The target is a metalloprotease from an unclassified member of Candidatus Hadarchaeia. The site engaged by the binder is a largely hydrophobic patch with a charged rim, formed by a helix, a strand and nearby loops.

Target sequence: MNLKLKRDGLRAIDGHALKNFPRECCGLLLGKFGKNVIEVEEVVEAENVLGSPVAFEVDAELVFKAIKRAEKSGLELVGIYHSHPNIAAYVSSRDSEIMKLWQGFAWLIVSAAKERVVERKAYMPKDGEIGELEIAVM

Starting minibinder, 67 residues: SAEELRREVLENFFDVLQILYDEIAAEAGGRLTGPEIFREAFRVLDSIISNGDEEGLARLLRAKAAR

The two are predicted to dock like this:
């Protein structure tokens, strides 16, 4: 299964992670669910209200606005992203705790160093398991 | 007050949303996907917040405190 993003969307995510380094950044992925693909059509940058290098929380009011706006455009929430400053793009124990809510959604993690994104990994929690998604740039 | 309860729910938004998610998932008995359950949980929470449903807000905060 693939997570498809536009190059501009991926650049926006990378830039967001670098701008916030060494704090975790986060945001929303809007798009469409396909049979074997999750298509990201829009990236919504969020403020990490915790301001932390090891945790994140998305502003609730932004989530309301983004979901309502997406519905008007024929899109839906398909995932979230966050960054791991100086940490590999793996599912941490803290990430695992919040993934219960995000079953069937794409979860994009970008590992950032001070001046560049080091790696990107995508996951989808489903049925008590966490699968890896292939990232495809379109 | 309803305003205070609304504020507290918003401060704990994702924890409260998880509570609704778990309730809907249990009621669905496997009939709904994760995104479908999420959308219903979100719709219910949006309604409670937008309508100033004080009883609904208080129930969710009690459920959160019990976890």
């Amino acid at each position: 299964m693939n997570l498809k993003l536009k190059r501009d969307g991926l650049r926006a995510i990378d830039g967001h992670a670098l701008k916030n380094f060494p704090r975790e950044c986060c945001g929303l992925l809007l798009g469409k669910f396909g049979k074997n693909v999750i298509e990201v059509e829009e990236v919504v940058e969020a403020e990490n209200v915790l301001g932390s290098p090891v945790a994140f929380e998305v502003d609730a009011e932004l989530v309301f606005k983004a979901i309502k706006r997406a519905e008007k455009s024929g899109l839906e929430l398909v995932g979230i992203y966050h960054s791991h400053p100086n940490i590999a793009a793996y599912v941490s124990s803290r990430d695992s705790e919040i993934m219960k809510l995000w079953q069937g959604f794409a979860w994009l993690i970008v590992s950032a160093a001070k001046e560049r994104v080091v790696e990107r990994k995508a996951y989808m929690p489903k049925d008590g398991e966490i699968g890896e998604l292939e990232i495809a740039v379109m | 007050s309803a305003e205070e309860l609304r504020r507290e729910v918003l401060e704990n938004f994702f924890d409260v949303l998880q509570i609704l998610y778990d309730e809907i998932a249990a009621e669905a008995g496997g009939r709904l996907t994760g995104p479908e359950i999420f959308r219903e949980a979100f719709r219910v929470l949006d309604s409670i917040i937008s309508n100033g449903d004080e009883e609904g807000l208080a129930r969710l905060l009690r459920a959160k405190a019990a976890r």

At the outset, the binder's first helix lays Phe13 and Phe14 against target Val58, Ala60, Val63 and Phe64. Its second helix supplies Pro35, Phe38, Phe42 and Ile49, with salt bridges from Arg39 and Asp46 to target Glu76 and Lys68. All structures, and all verdicts on whether binding grows, fades or holds, are computed rather than measured. Each mutant is compared with its parent, the best design up to that point.

## Mutant F38Y

F38Y, in the second helix, weakens predicted binding. Binder Phe38 nestles among target Ile67, Leu77, Leu101, Trp102 and Phe105, whereas tyrosine retains only the aromatic partners. The added hydroxyl is probably hard to accommodate in such apolar surroundings.

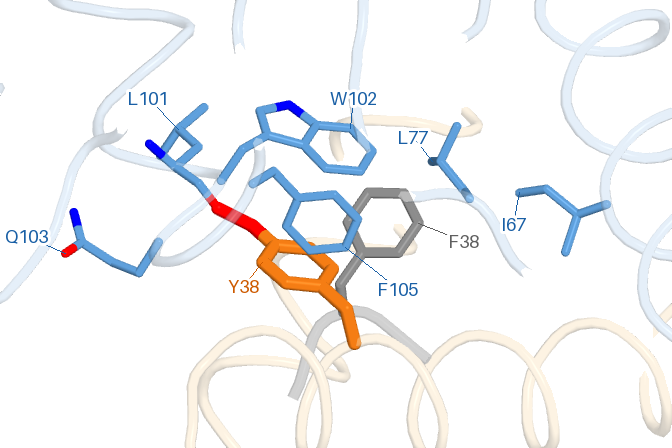
F38Y, with the old side chain gray, the new one orange, and target Ile67, Leu77, Leu101, Trp102, Gln103 and Phe105 blue. Throughout, dashed lines are the polar contacts of just the one model drawn; a bond that most other predictions lack is treated as absent in the text.

## Mutant V44T

With V44T, also in the second helix, the modelled interaction gets stronger. Neither valine nor threonine keeps steady contact with the target, so the effect appears indirect. Elsewhere, binder Leu17 and Gln18 engage target Trp102, the latter by a hydrogen bond, and binder Arg43 pairs with target Glu71, while some packing on target Leu101 disappears. This mutant becomes the parent.

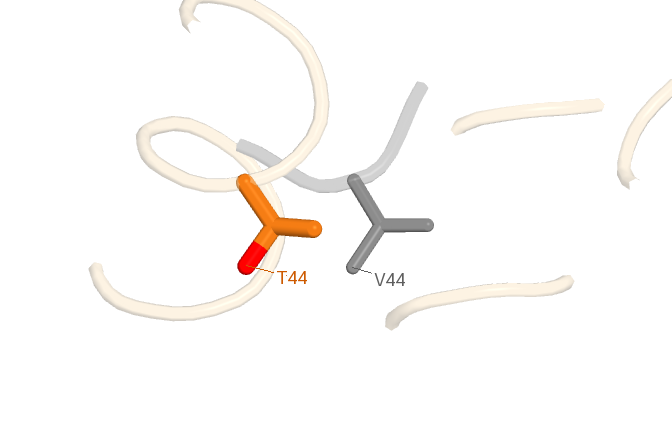
V44T, with no target residue near enough to be drawn.

## Mutant G34E

Predicted binding is much weaker with G34E. In the second helix, Gly34 only grazes target Gln103 and Phe105. Glutamate rests against Gln103 and forms a salt bridge with target Lys126, but also approaches the negative Asp127 beside it, and binder Phe38 loses target Ile67. Added bulk and charge repulsion may together outweigh the new ion pair.

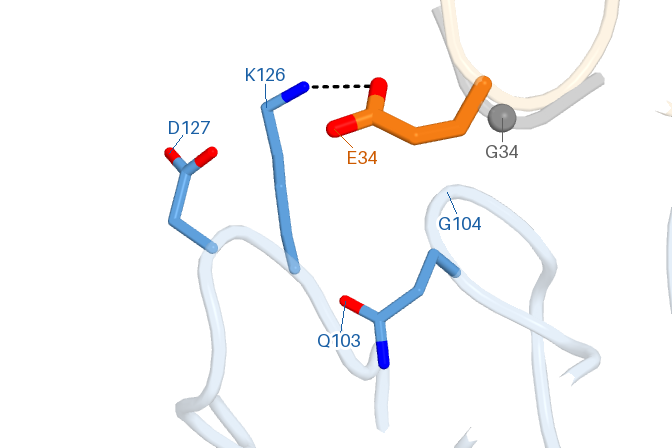
G34E beside target Gln103, Gly104, Lys126 and Asp127.

## Mutant F42V

F42V leaves predicted binding about the same. Phe42, midway along the second helix, lies against target Phe64, Ile67 and Lys68; valine trades Lys68 for target Val63. A smaller hydrophobic group evidently suffices, but the parent keeps phenylalanine.

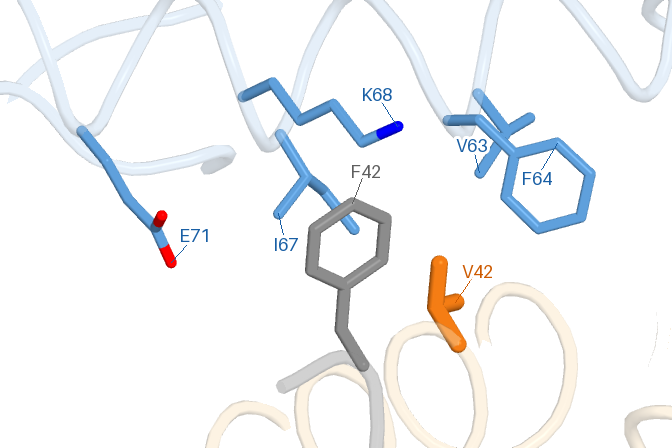
F42V with target Val63, Phe64, Ile67, Lys68 and Glu71.

## Mutant L10F

L10F, in the first helix, strengthens the modelled interaction. Leucine scarcely reaches target Ala60, whereas phenylalanine covers Ala60, Glu61 and Phe64 on the target helix. Binder Arg6 also gains a salt bridge to Glu61. The larger ring seems to bury surface that leucine leaves open, and L10F/V44T is now the parent.

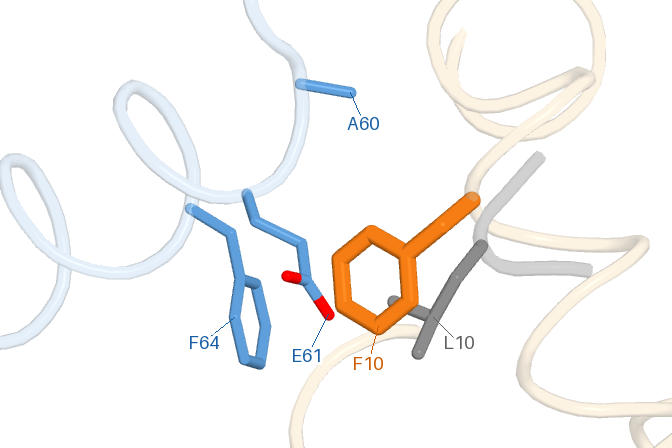
L10F with target Ala60, Glu61 and Phe64.

## Mutant S50Y

The modelled interaction gets weaker with S50Y. In the parent, Ser50 of the second helix hydrogen-bonds to target Lys68, while tyrosine finds no lasting partner. Both carry a hydroxyl, but the long aromatic side chain presumably holds it out of position.

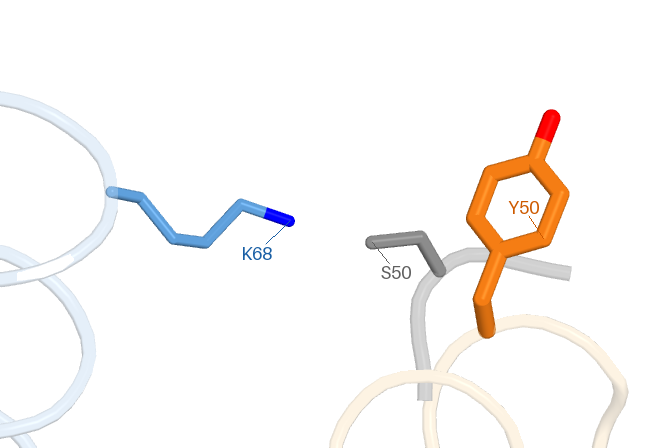
S50Y near target Lys68.

## Mutant P35L

P35L gives weaker predicted binding. Pro35, early in the second helix, fits against target loop residues Phe33, Gly104 and Phe105. Leucine keeps the phenylalanines and gains a main-chain hydrogen bond to target Gln103, but loses Gly104. Proline's compact, rigid ring may match these loops more closely.

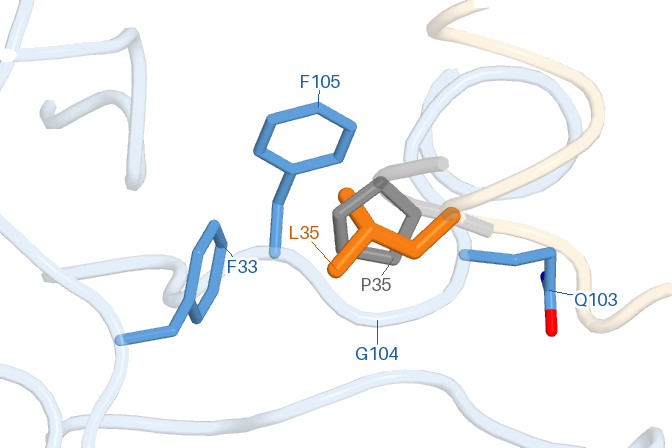
P35L among target Phe33, Gln103, Gly104 and Phe105.

## Mutant G34W

Under G34W, the modelled interaction weakens. Tryptophan leans on target Gln103, but the neighbouring binder Pro35 loses target Phe105. Since an acidic and an aromatic replacement both do harm, this position probably has little room for a sizeable side chain.

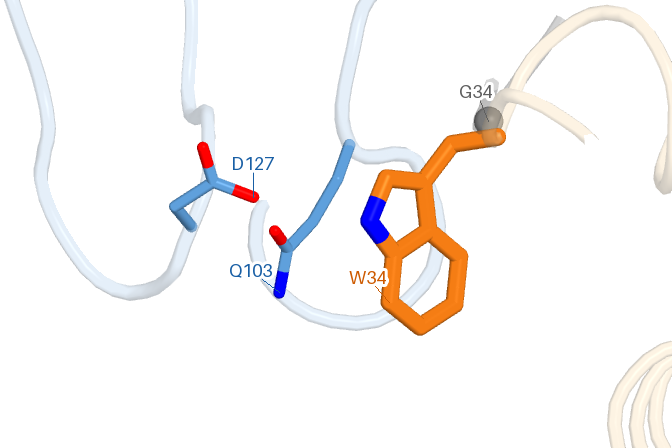
G34W beside target Gln103 and Asp127.

## Mutant F42R

F42R makes predicted binding far weaker. Arginine still touches target Ile67 and forms a salt bridge with Glu71, but gives up the packing on Phe64 and Lys68. As valine is tolerated here, the likely cause is a charge intruding on a hydrophobic patch, more than the missing ring.

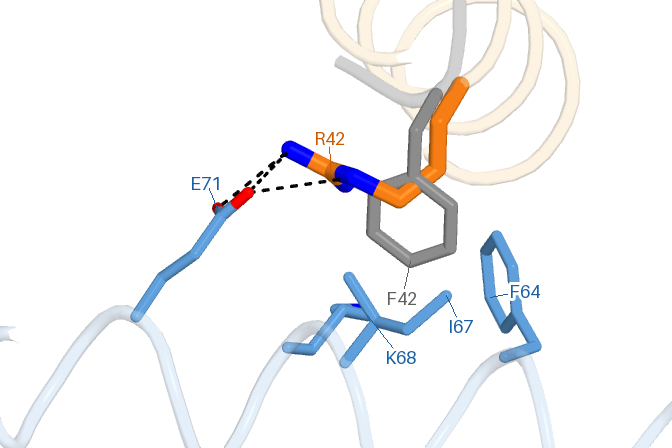
F42R with target Phe64, Ile67, Lys68 and Glu71.

## Mutant F42Y

Predicted binding is weaker with F42Y. Tyrosine stays against target Phe64 and Ile67 and adds hydrogen bonding to the target helix backbone, while binder Phe10 loses target Ala60. The new bonding may not repay the cost of removing water from the hydroxyl, consistent with a preference for pure hydrocarbon here.

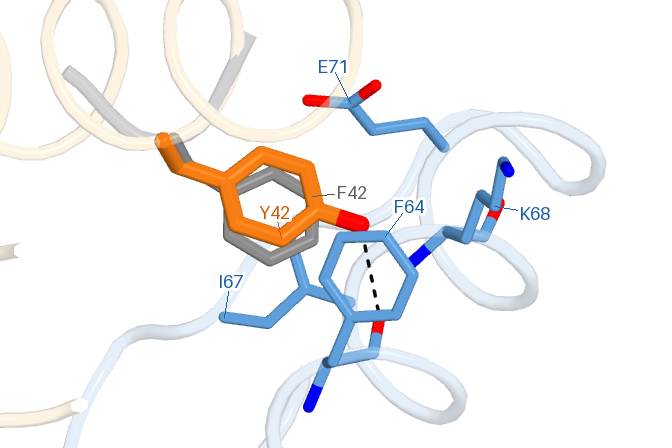
F42Y with target Phe64, Ile67, Lys68 and Glu71.

## Mutant F14G

The modelled interaction is essentially unchanged by F14G. Phe14, in the first helix, covers target Val58, Ala60 and Val63, while glycine merely brushes target Phe56. The contacts do not explain why so much packing is dispensable. The substitution is not carried forward.

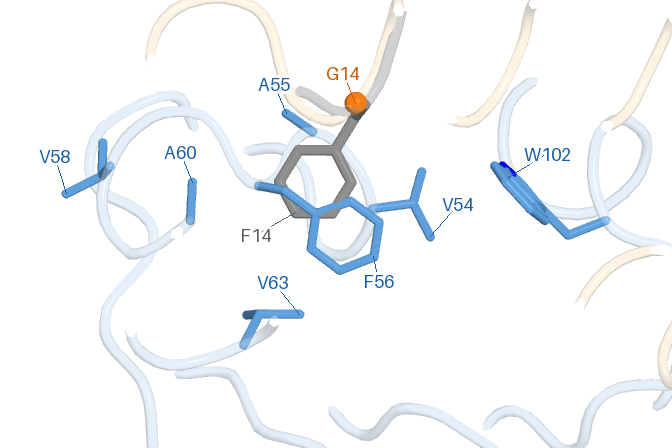
F14G with target residues including Phe56, Val58, Ala60 and Val63.

## Mutant D46Y

D46Y sharply weakens the modelled interaction. Asp46, in the second helix, touches target Phe64 and forms a salt bridge with Lys68; tyrosine keeps only Phe64. Binder Arg6 and Phe10 also lose target Glu61 and Ala60, respectively. The missing charge is a plausible cause, perhaps compounded by bulk that unsettles the first helix.

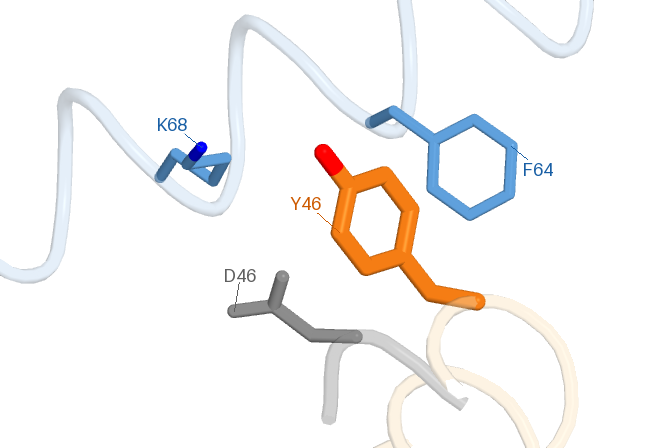
D46Y beside target Phe64 and Lys68.

## Mutant I49L

With I49L, predicted binding holds roughly steady. Either isomer reaches from the second helix to target Phe64, suggesting that the position of the branch matters little. The parent retains isoleucine.

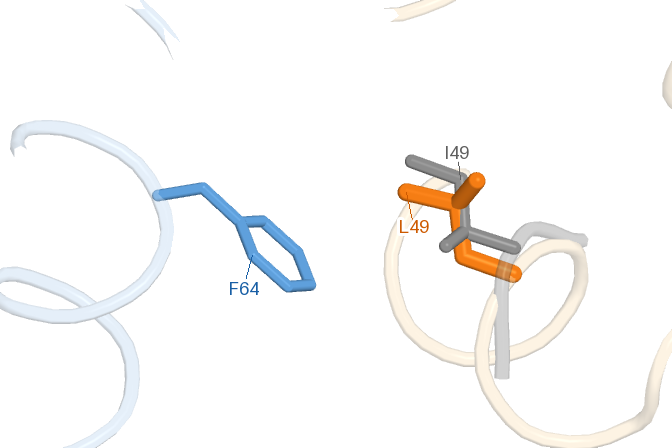
I49L next to target Phe64.

## Mutant D46E

D46E makes no appreciable difference to predicted binding. Glutamate preserves both the contact with target Phe64 and the salt bridge to Lys68. Set beside the tyrosine mutant, this suggests that negative charge matters more than exact length. Aspartate stays in the parent.

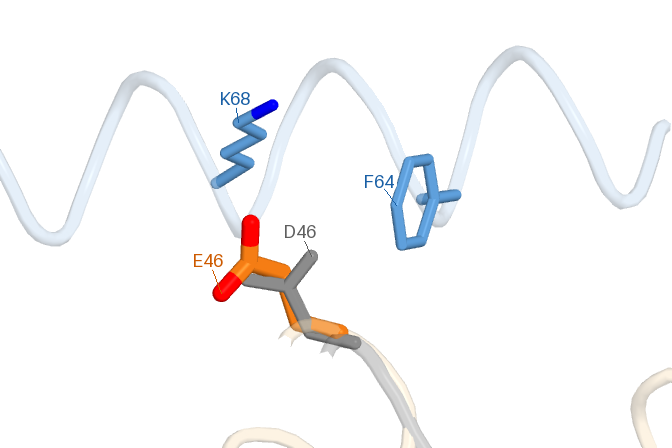
D46E beside target Phe64 and Lys68.

## Mutant F10A

The modelled interaction becomes weaker with F10A. Alanine has no stable contact where the ring covered target Ala60, Glu61 and Phe64. Binder Arg6 also loses its salt bridge, and binder Ile49 parts from Phe64. Together with the leucine comparison, this implies that a large side chain helps seat this end of the binder.

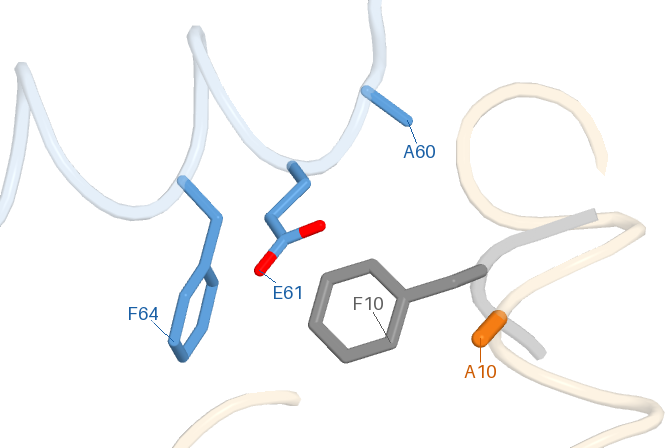
F10A with target Ala60, Glu61 and Phe64.

## Mutant Q18A

Q18A leaves the modelled interaction much as it was. Alanine, in the first helix, still touches target Trp102 but cannot form glutamine's hydrogen bond. That bond therefore seems to contribute little, and its loss alone is unlikely to explain the earlier declines. The substitution is not adopted.

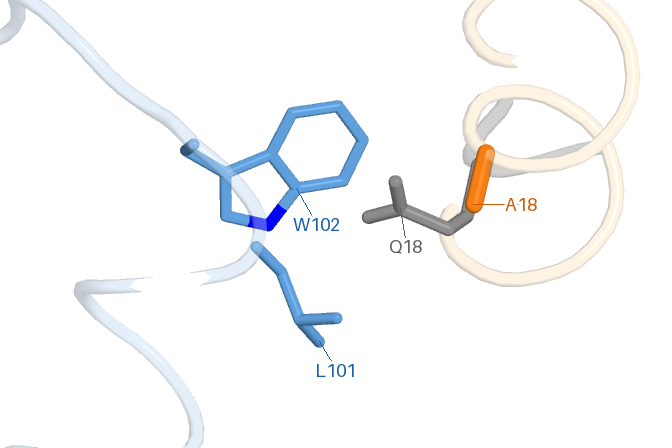
Q18A near target Leu101 and Trp102.

## The resulting design

The best design overall is L10F/V44T. Its predicted binding is far stronger than that of the starting design, and its interface is modelled with confidence.

Final sequence: SAEELRREVFENFFDVLQILYDEIAAEAGGRLTGPEIFREAFRTLDSIISNGDEEGLARLLRAKAAR

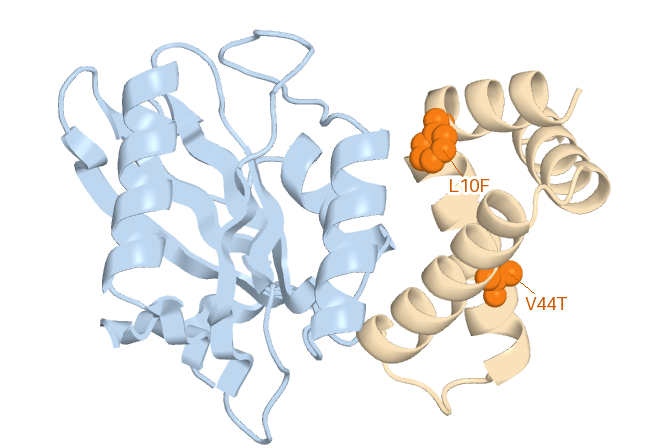
The final complex, with the target pale blue, the binder pale orange and the side chains introduced by L10F/V44T as orange spheres.

The predictions favor hydrophobic coverage of the target from Ala60 and Phe64 across to Trp102 and Phe105. On the binder, that means phenylalanine at positions 10 and 38 and an apolar side chain at 42, where valine also serves. They favor compact Gly34 and Pro35 against the target loops, and an acid at 46 with serine at 50 facing target Lys68. Threonine is preferred to valine at 44, although it makes no steady contact.

Binder positions 14, 18 and 49 tolerate the substitutions tried. The predictions disfavor a ring hydroxyl at 38 or 42, arginine at 42, bulky replacements at 34, 35, 46 or 50, and a small side chain at 10. In these models, a new salt bridge or hydrogen bond is a poor trade when it disturbs the hydrophobic fit.